# Mutating a nanobody against a DUF4313 protein

The target was a DUF4313 domain-containing protein from Anaerobutyricum hallii: MNNKFTYTFLGNQYVLEIYKTSYINNGNLAISAVISETQESFDILTVNVDDLPYGMACLDTNNLPGIYEALMEAGLIYETGFTMKSGFNTYPVALFNVDELPELEVQN

The starting nanobody, numbered sequentially along its chain, was: QVQLVESGGGLVQPGGSLRLSCAASRSIDGIYLIGWYRQAPGKERESVASHFIDDYTMYADSVKGRFTISRDNAKNTVYLQMNSLKPEDTAVYYCTTIDPSRGRQSWGQGTQVTVSS

The predicted pose of the binder on its target:
Amino acid sequence: MNNKFTYTFLGNQYVLEIYKTSYINNGNLAISAVISETQESFDILTVNVDDLPYGMACLDTNNLPGIYEALMEAGLIYETGFTMKSGFNTYPVALFNVDELPELEVQN
Amino acid sequence: QVQLVESGGGLVQPGGSLRLSCAASRSIDGIYLIGWYRQAPGKERESVASHFIDDYTMYADSVKGRFTISRDNAKNTVYLQMNSLKPEDTAVYYCTTIDPSRGRQSWGQGTQVTVSS
């Protein structure tokens, strides 16, 4: 299944793979990205702002410019049209097709 | 493919109420998101209210306290109760569904709401 997308960050182009996991404190969906070629961790793409239903998550557009657009272009998220605020930042709420995403495996 | 048919739009005076309905061609039980968008002339489409699979709802700030979304799975219908209507609520209102298992979003044809003296 497709869990890959192309993302340009600080002038470098990455092919990223996304995996689902959860935030410990409230069980919210968390989306972890790894660099496809190296399997090294890239970043957590989500921000844990407030409780959301399963499958929805705030995207860290503040620290990851263009990440929302990159995920949309890859067909990995659906627009909900809503945002959440935390401090001075506003984060878009996106819907992931979590049934099509692999779980993040814990590594030794 | 889900077909969506909106109804209940019309002309209403400021302060009035309308109830929009969105009838789906098949079961909406298990559809993740059903919601209402609106588009006024010369503006981009904006989310108004959405009802999610676990009874979670979200509203645009501009309509909170005035609009209420509800879902009737037995009738495959979603409602938008619009109270205390203002001229700025004038728009075409669209019903939409998102079903991640199909990788698609469906839209209705829209229903016109006009709030004018």

Every structure and every change in binding here came from computer prediction, not from laboratory measurement.

## D54V+Y56I+G103W

Of the starting sequence and our first mutant, D54V+Y56I+G103W, the better predicted binder was the starting sequence, by far. In the binder's CDR2, Tyr56 had rested against target Pro53 and Asp54 had had no steady partner, while Gly103 in CDR3 had grazed target Tyr78. The mutant could not be placed reliably, and we could not blame any one mutation. The start remained our parent sequence, the best design so far.

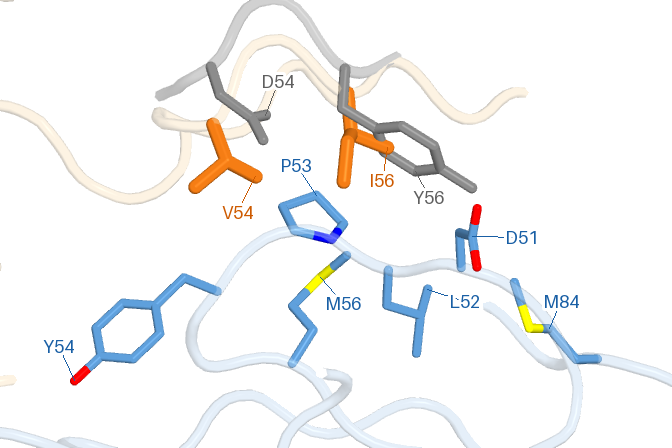
Y56I and D54V, overlaid on the earlier pose near target Pro53 and Tyr54, with old side chains gray, new ones orange and target residues blue. Only one of the repeated predictions is pictured each time, with dashes for its possible hydrogen bonds; a bond that most other predictions lack is treated as absent in the text.

## Y56W

With Y56W, predicted binding went down. Tryptophan offered target Pro53 a larger ring than tyrosine had, but no dependable complex emerged, so the contacts could not tell us why it fared worse.

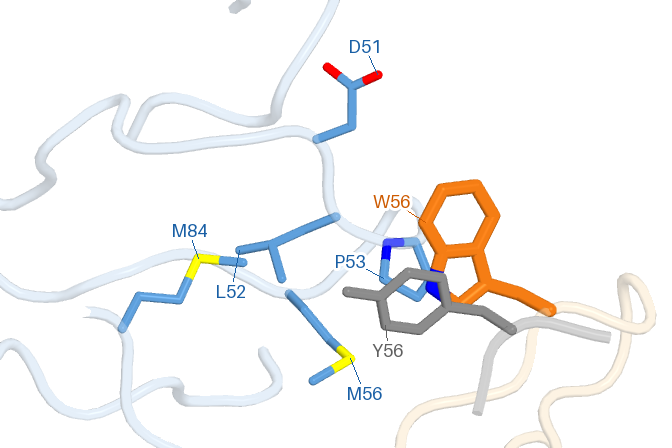
Y56W beside target Asp51, Leu52 and Pro53.

## Y59F

Once Y59F was made, the binder was expected to grip about as tightly as the parent sequence. Either ring at this CDR2 position only brushed target Phe82, suggesting that the hydroxyl contributed little. We kept the tyrosine.

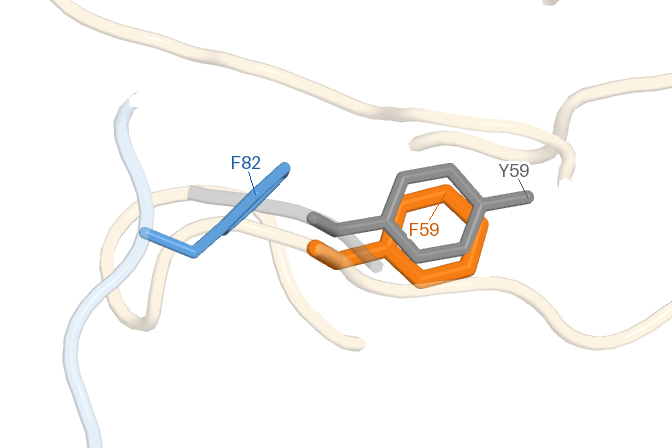
Y59F next to target Phe82.

## D54Y

Carrying D54Y, the binder was predicted to bind worse than the parent sequence. Its Asp54 had no lasting contact to lose, and the mutant's placement was uncertain, leaving the drop unexplained.

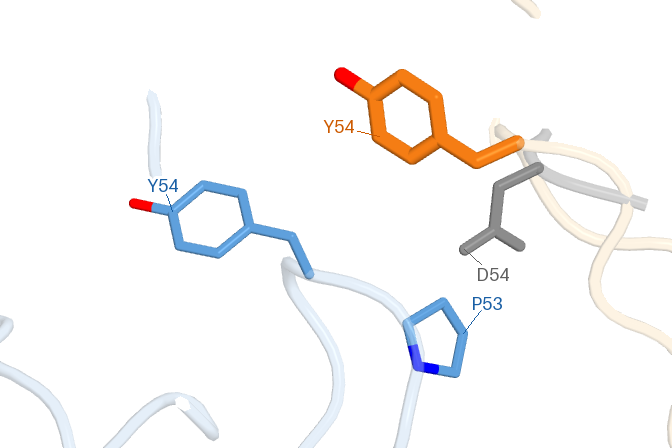
D54Y near target Pro53 and Tyr54.

## D54M+D99R+P100L

The D54M+D99R+P100L mutant was predicted to bind less avidly than the parent sequence. Binder Asp54 had lacked a steady partner, and Asp99 had skimmed target Tyr78. Pro100, in CDR3, had nestled against target Tyr78, Leu95 and Asn97, with a hydrogen bond from its backbone to Asn97. The mutant gave no trustworthy pose, and the three effects could not be separated.

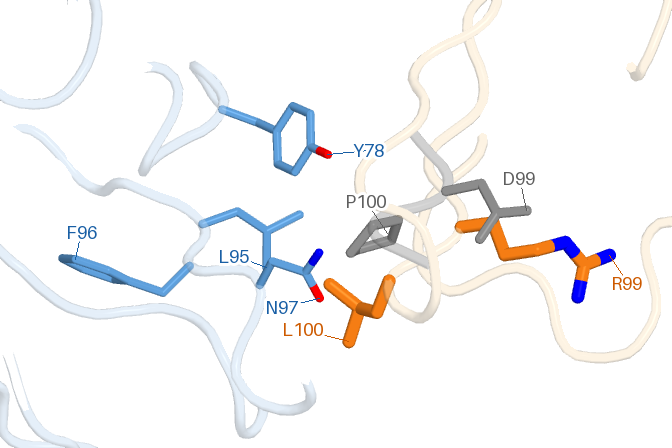
P100L and D99R with target Tyr78, Leu95 and Asn97.

## Q105R

Between the parent sequence and Q105R, the better modelled binder was the mutant. Gln105, in CDR3, had made no consistent contact, whereas arginine hydrogen-bonded to the backbone of target Glu79. Its longer side chain, tipped with hydrogen-bond donors, probably spanned a gap that glutamine could not. Q105R joined the parent sequence.

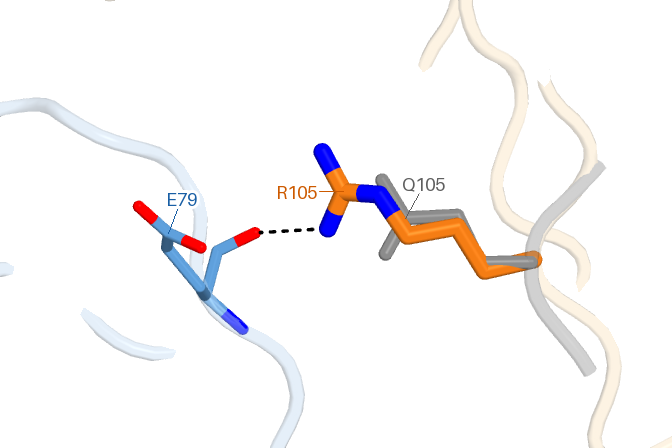
Q105R alongside target Glu79.

## R105H

With R105H at that same position, computed binding fell. The mutant had no reliable placement, but histidine was plausibly too short to reach the backbone of target Glu79 as arginine had. Arginine stayed.

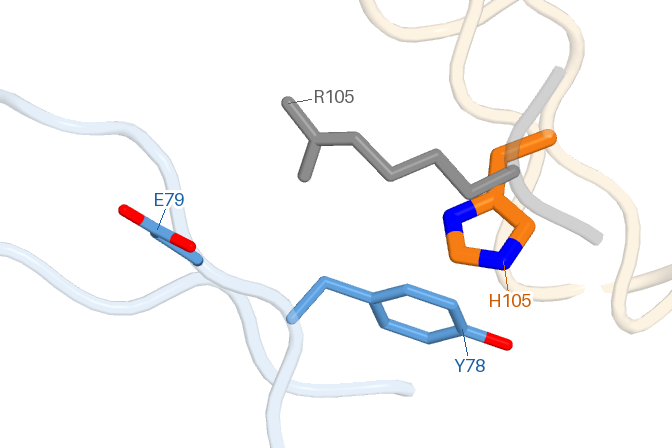
R105H near target Tyr78 and Glu79.

## P100L

Once P100L was made on its own, the binder was predicted to grip far more tightly than the parent sequence. In that parent, binder Pro100 had touched target Leu95 and Asn97. Leucine kept both, preserved the backbone hydrogen bond to Asn97, and also reached target Tyr78. Elsewhere, binder Tyr32 settled against target Tyr54, binder Ile53 met target Pro53, and the backbone of binder Gly103 hydrogen-bonded to target Tyr78.

Leucine's longer, branched side chain probably filled this hydrophobic patch better. Its earlier showing, with two companion mutations and without Arg105, had hidden the benefit. We carried P100L forward.

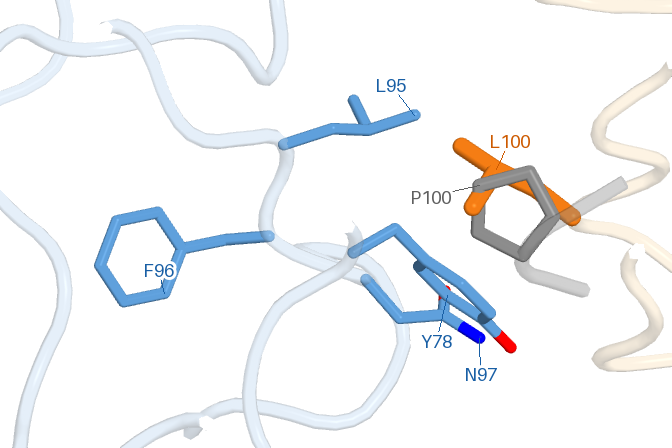
P100L among target Tyr78, Leu95 and Asn97.

## Y32K

Carrying Y32K, the binder bound worse than the parent sequence in the prediction. Tyr32, in CDR1, had hydrogen-bonded to the backbones of target Pro53 and Tyr54 while lying against target Tyr54, Met56 and Leu95. Lysine merely grazed Leu95, and binder Phe52 and Ile53 lost target Phe82 and Pro53, respectively. A flexible, charged chain was apparently a poor substitute for a ring bearing a hydroxyl.

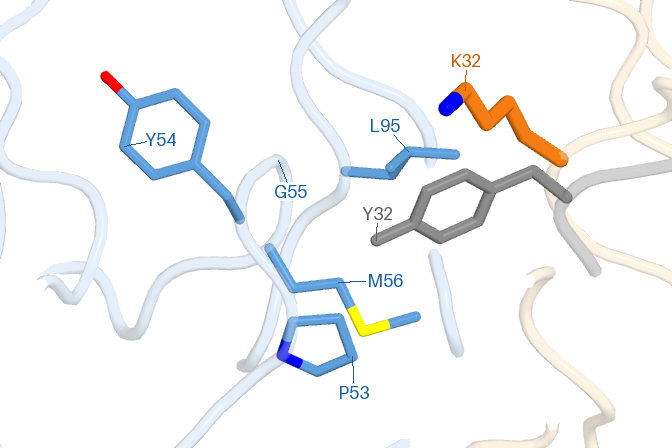
Y32K facing target Pro53, Tyr54, Met56 and Leu95.

## L100N

The L100N mutant was expected to bind far less avidly than the parent sequence. Asparagine held none of leucine's contacts with target Tyr78, Leu95 and Asn97, and even binder Tyr32 lost its hydrogen bonds and its packing against target Tyr54. Since asparagine is polar and only somewhat smaller, this suggested that the patch favored a nonpolar partner.

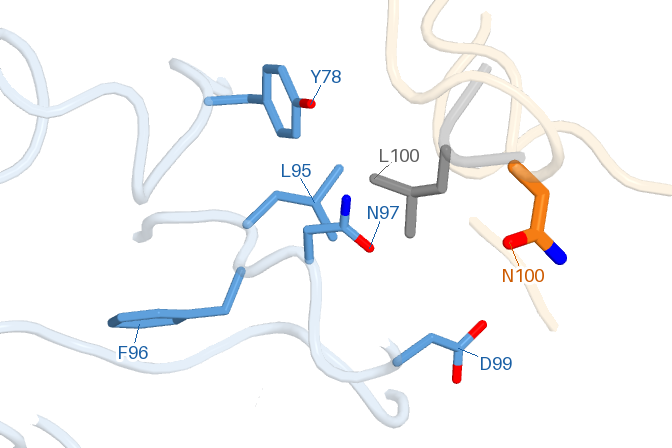
L100N with target Tyr78, Leu95 and Asn97.

## I53Y

Of I53Y and the parent sequence, the parent was much the better predicted binder. Ile53, in CDR2, had leaned on target Pro53, but tyrosine only brushed target Tyr54. Binder Phe52 picked up target Pro53, yet binder Tyr32 lost its hydrogen bond there and its contact with target Met56, and binder Leu33 left target Thr80. The bulky ring may have displaced the neighboring loop.

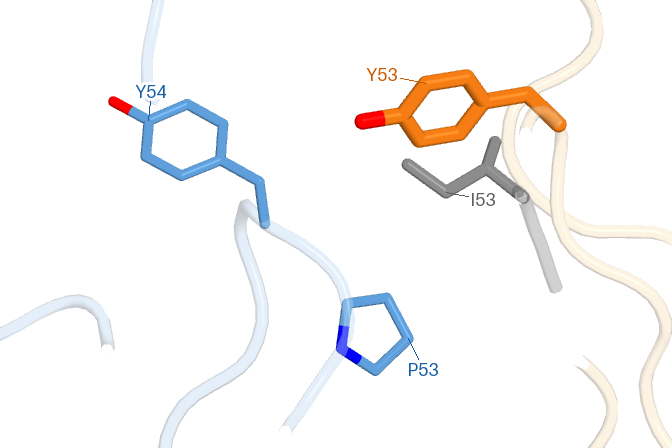
I53Y beside target Pro53 and Tyr54.

## Y32E+I53V+Y56G

With Y32E+I53V+Y56G, modelled binding dropped sharply. Binder Glu32 retained just a faint touch on target Leu95, Val53 no longer held target Pro53, and Gly56 gave up tyrosine's packing against target Leu52, Pro53 and Met56. Binder Phe52 traded target Phe82 for Pro53, and binder Leu100 lost its hydrogen bond to target Asn97. All three mutations removed nonpolar surface, a likely cause, though their shares were unknown.

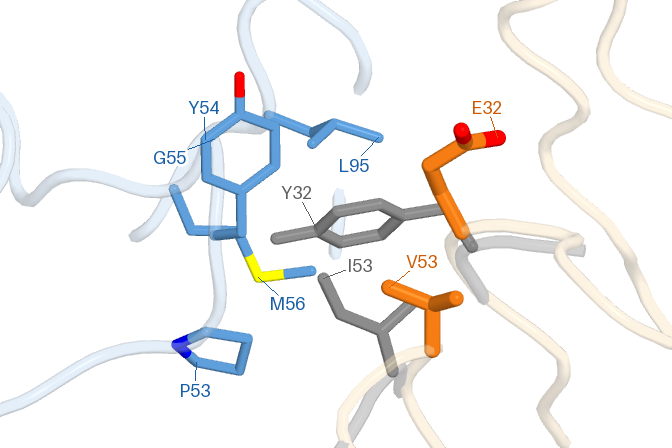
Y32E and I53V near target Pro53, Tyr54 and Met56.

## I98L

After I98L, the predicted grip was about as tight as that of the parent sequence. This CDR3 side chain kept target Tyr78 but let go of Leu95. Binder Tyr37 moved its hydrogen bond from the target's Thr80 backbone to Glu79, while binder Tyr32 lost its bond to target Pro53 and binder Leu33 lost target Thr80. The contacts shifted more than the outcome did, and isoleucine stayed.

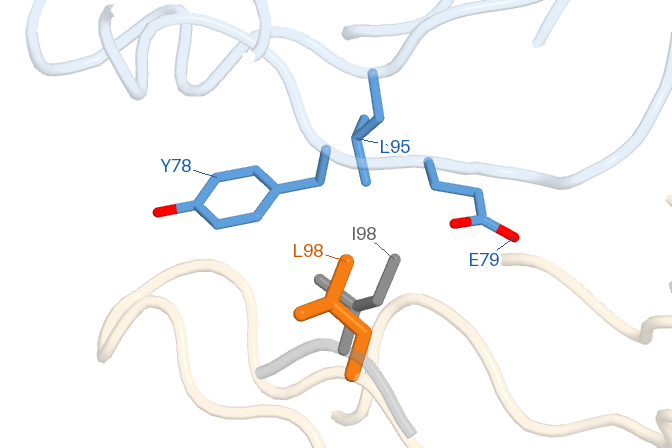
I98L with target Tyr78, Glu79 and Leu95.

## Y59M+R104S+R105V

Carrying Y59M+R104S+R105V, the binder was computed to bind worse than the parent sequence. Its positions 59 and 104 still only skimmed target Phe82 and Tyr78, respectively. Val105 lay against target Tyr78, but arginine's hydrogen bond to target Glu79 was gone, along with some contacts to target Pro53 and Phe82. Losing that bond was a plausible cause, although this mutant did not isolate it.

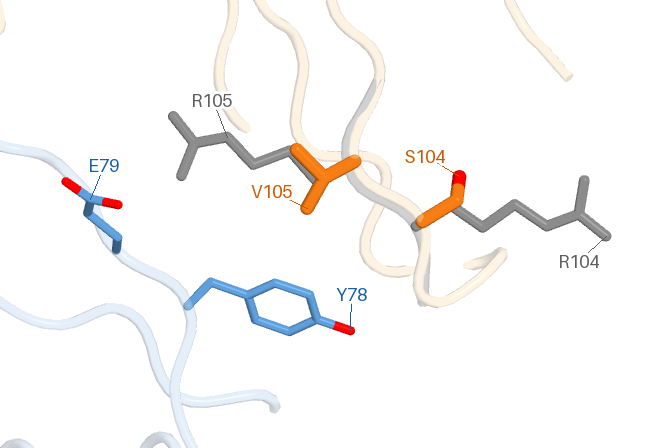
R105V and R104S beside target Tyr78 and Glu79.

## F52I+Y56W+G103K

The F52I+Y56W+G103K mutant was predicted to bind more avidly than the parent sequence. In CDR2, Ile52 kept target Met56 and exchanged Phe82 for Pro53, while Trp56 kept target Leu52 and Pro53 and exchanged Met56 for Asp51. In CDR3, glycine's backbone bond to target Tyr78 gave way to Lys103 lying against target Glu100, their opposite charges forming a salt bridge. These gains apparently outweighed binder Tyr32 and Ile53 losing target Pro53, and binder Leu33 losing target Thr80.

Y56W alone had hurt earlier. Perhaps the smaller Ile52 made room for it, or perhaps the salt bridge paid for it. All three mutations entered the parent sequence.

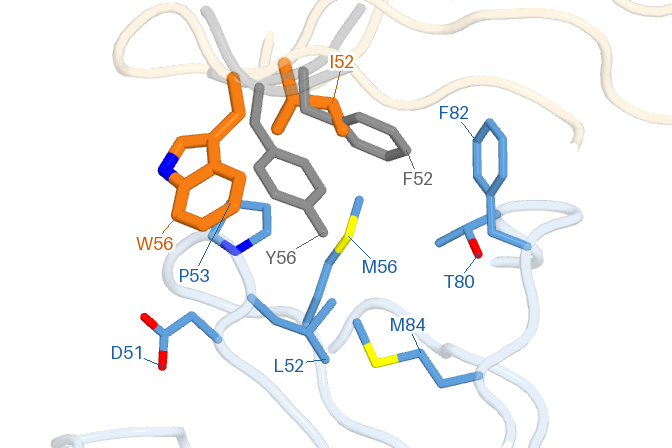
Y56W and F52I with target Asp51, Leu52, Pro53, Met56 and Phe82.

## Y32K in the new parent sequence

Between this parent sequence and its Y32K mutant, the better predicted binder was the parent. Lysine rested against target Leu95 but lacked tyrosine's hydrogen bond to the target's Tyr54 backbone and its packing against Tyr54 and Met56. Binder Leu33 and Tyr37 gained contacts with target Thr80 and Glu79, while binder Arg45 lost its salt bridge to Glu79 and binder Lys103 its packing against target Glu100. Tyrosine again seemed the better match.

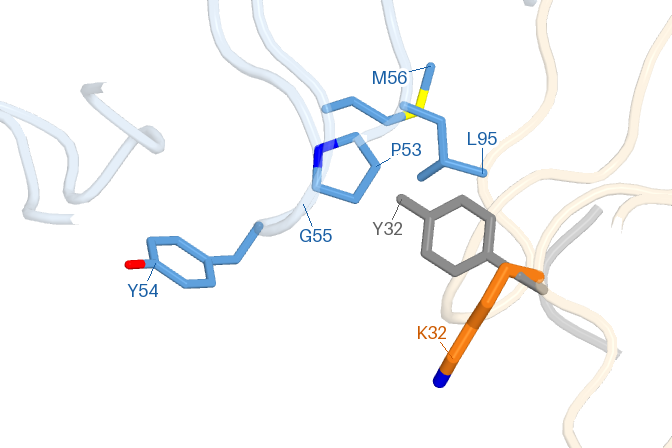
Y32K near target Tyr54, Met56 and Leu95.

## F52I+Y56W+P100L+G103K+Q105R

The best design overall combined these five mutations: QVQLVESGGGLVQPGGSLRLSCAASRSIDGIYLIGWYRQAPGKERESVASHIIDDWTMYADSVKGRFTISRDNAKNTVYLQMNSLKPEDTAVYYCTTIDLSRKRRSWGQGTQVTVSS

It was predicted to bind far better than the start, and its interface was modelled with confidence.

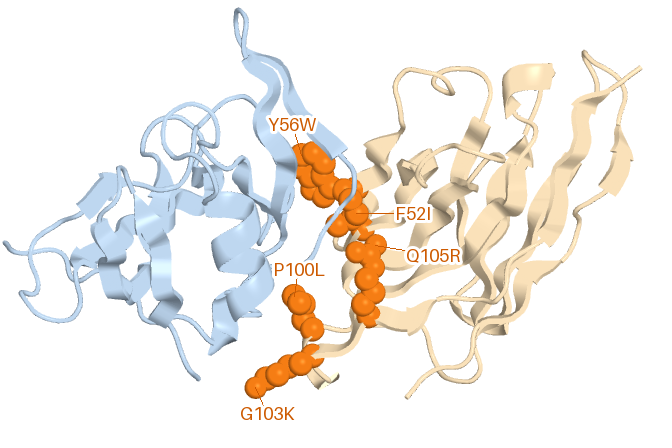
The whole final complex, with the target pale blue, the binder pale orange and the side chains that differ from the start as orange spheres.

So what did this target want? The predictions favored hydrophobic side chains at binder positions 98 and 100 against target Tyr78 and Leu95, especially leucine at 100. Along target Asp51 to Met56, they favored binder Tyr32, for both packing and hydrogen bonding, and nonpolar bulk at 52 and 56. Long, positive side chains suited CDR3, with Arg105 reaching the target's Glu79 backbone and Lys103 its Glu100, although binder Ile52, Trp56 and Lys103 were favored only as a set.

The framework, never mutated, supplied the rest. Its Tyr37 hydrogen-bonded to the target backbone at Thr80 and Gly81, its Arg45 paired with target Glu79, and its Ser47 joined CDR2's Ser50 and Met58 around target Phe82.

On the binder, the predictions argued against charge at 32, a bulky ring at 53, a small polar residue at 100 and shorter side chains at 105. Every mutant replacing Asp54 also fared worse, so they favored leaving it alone, even though no contact explained why.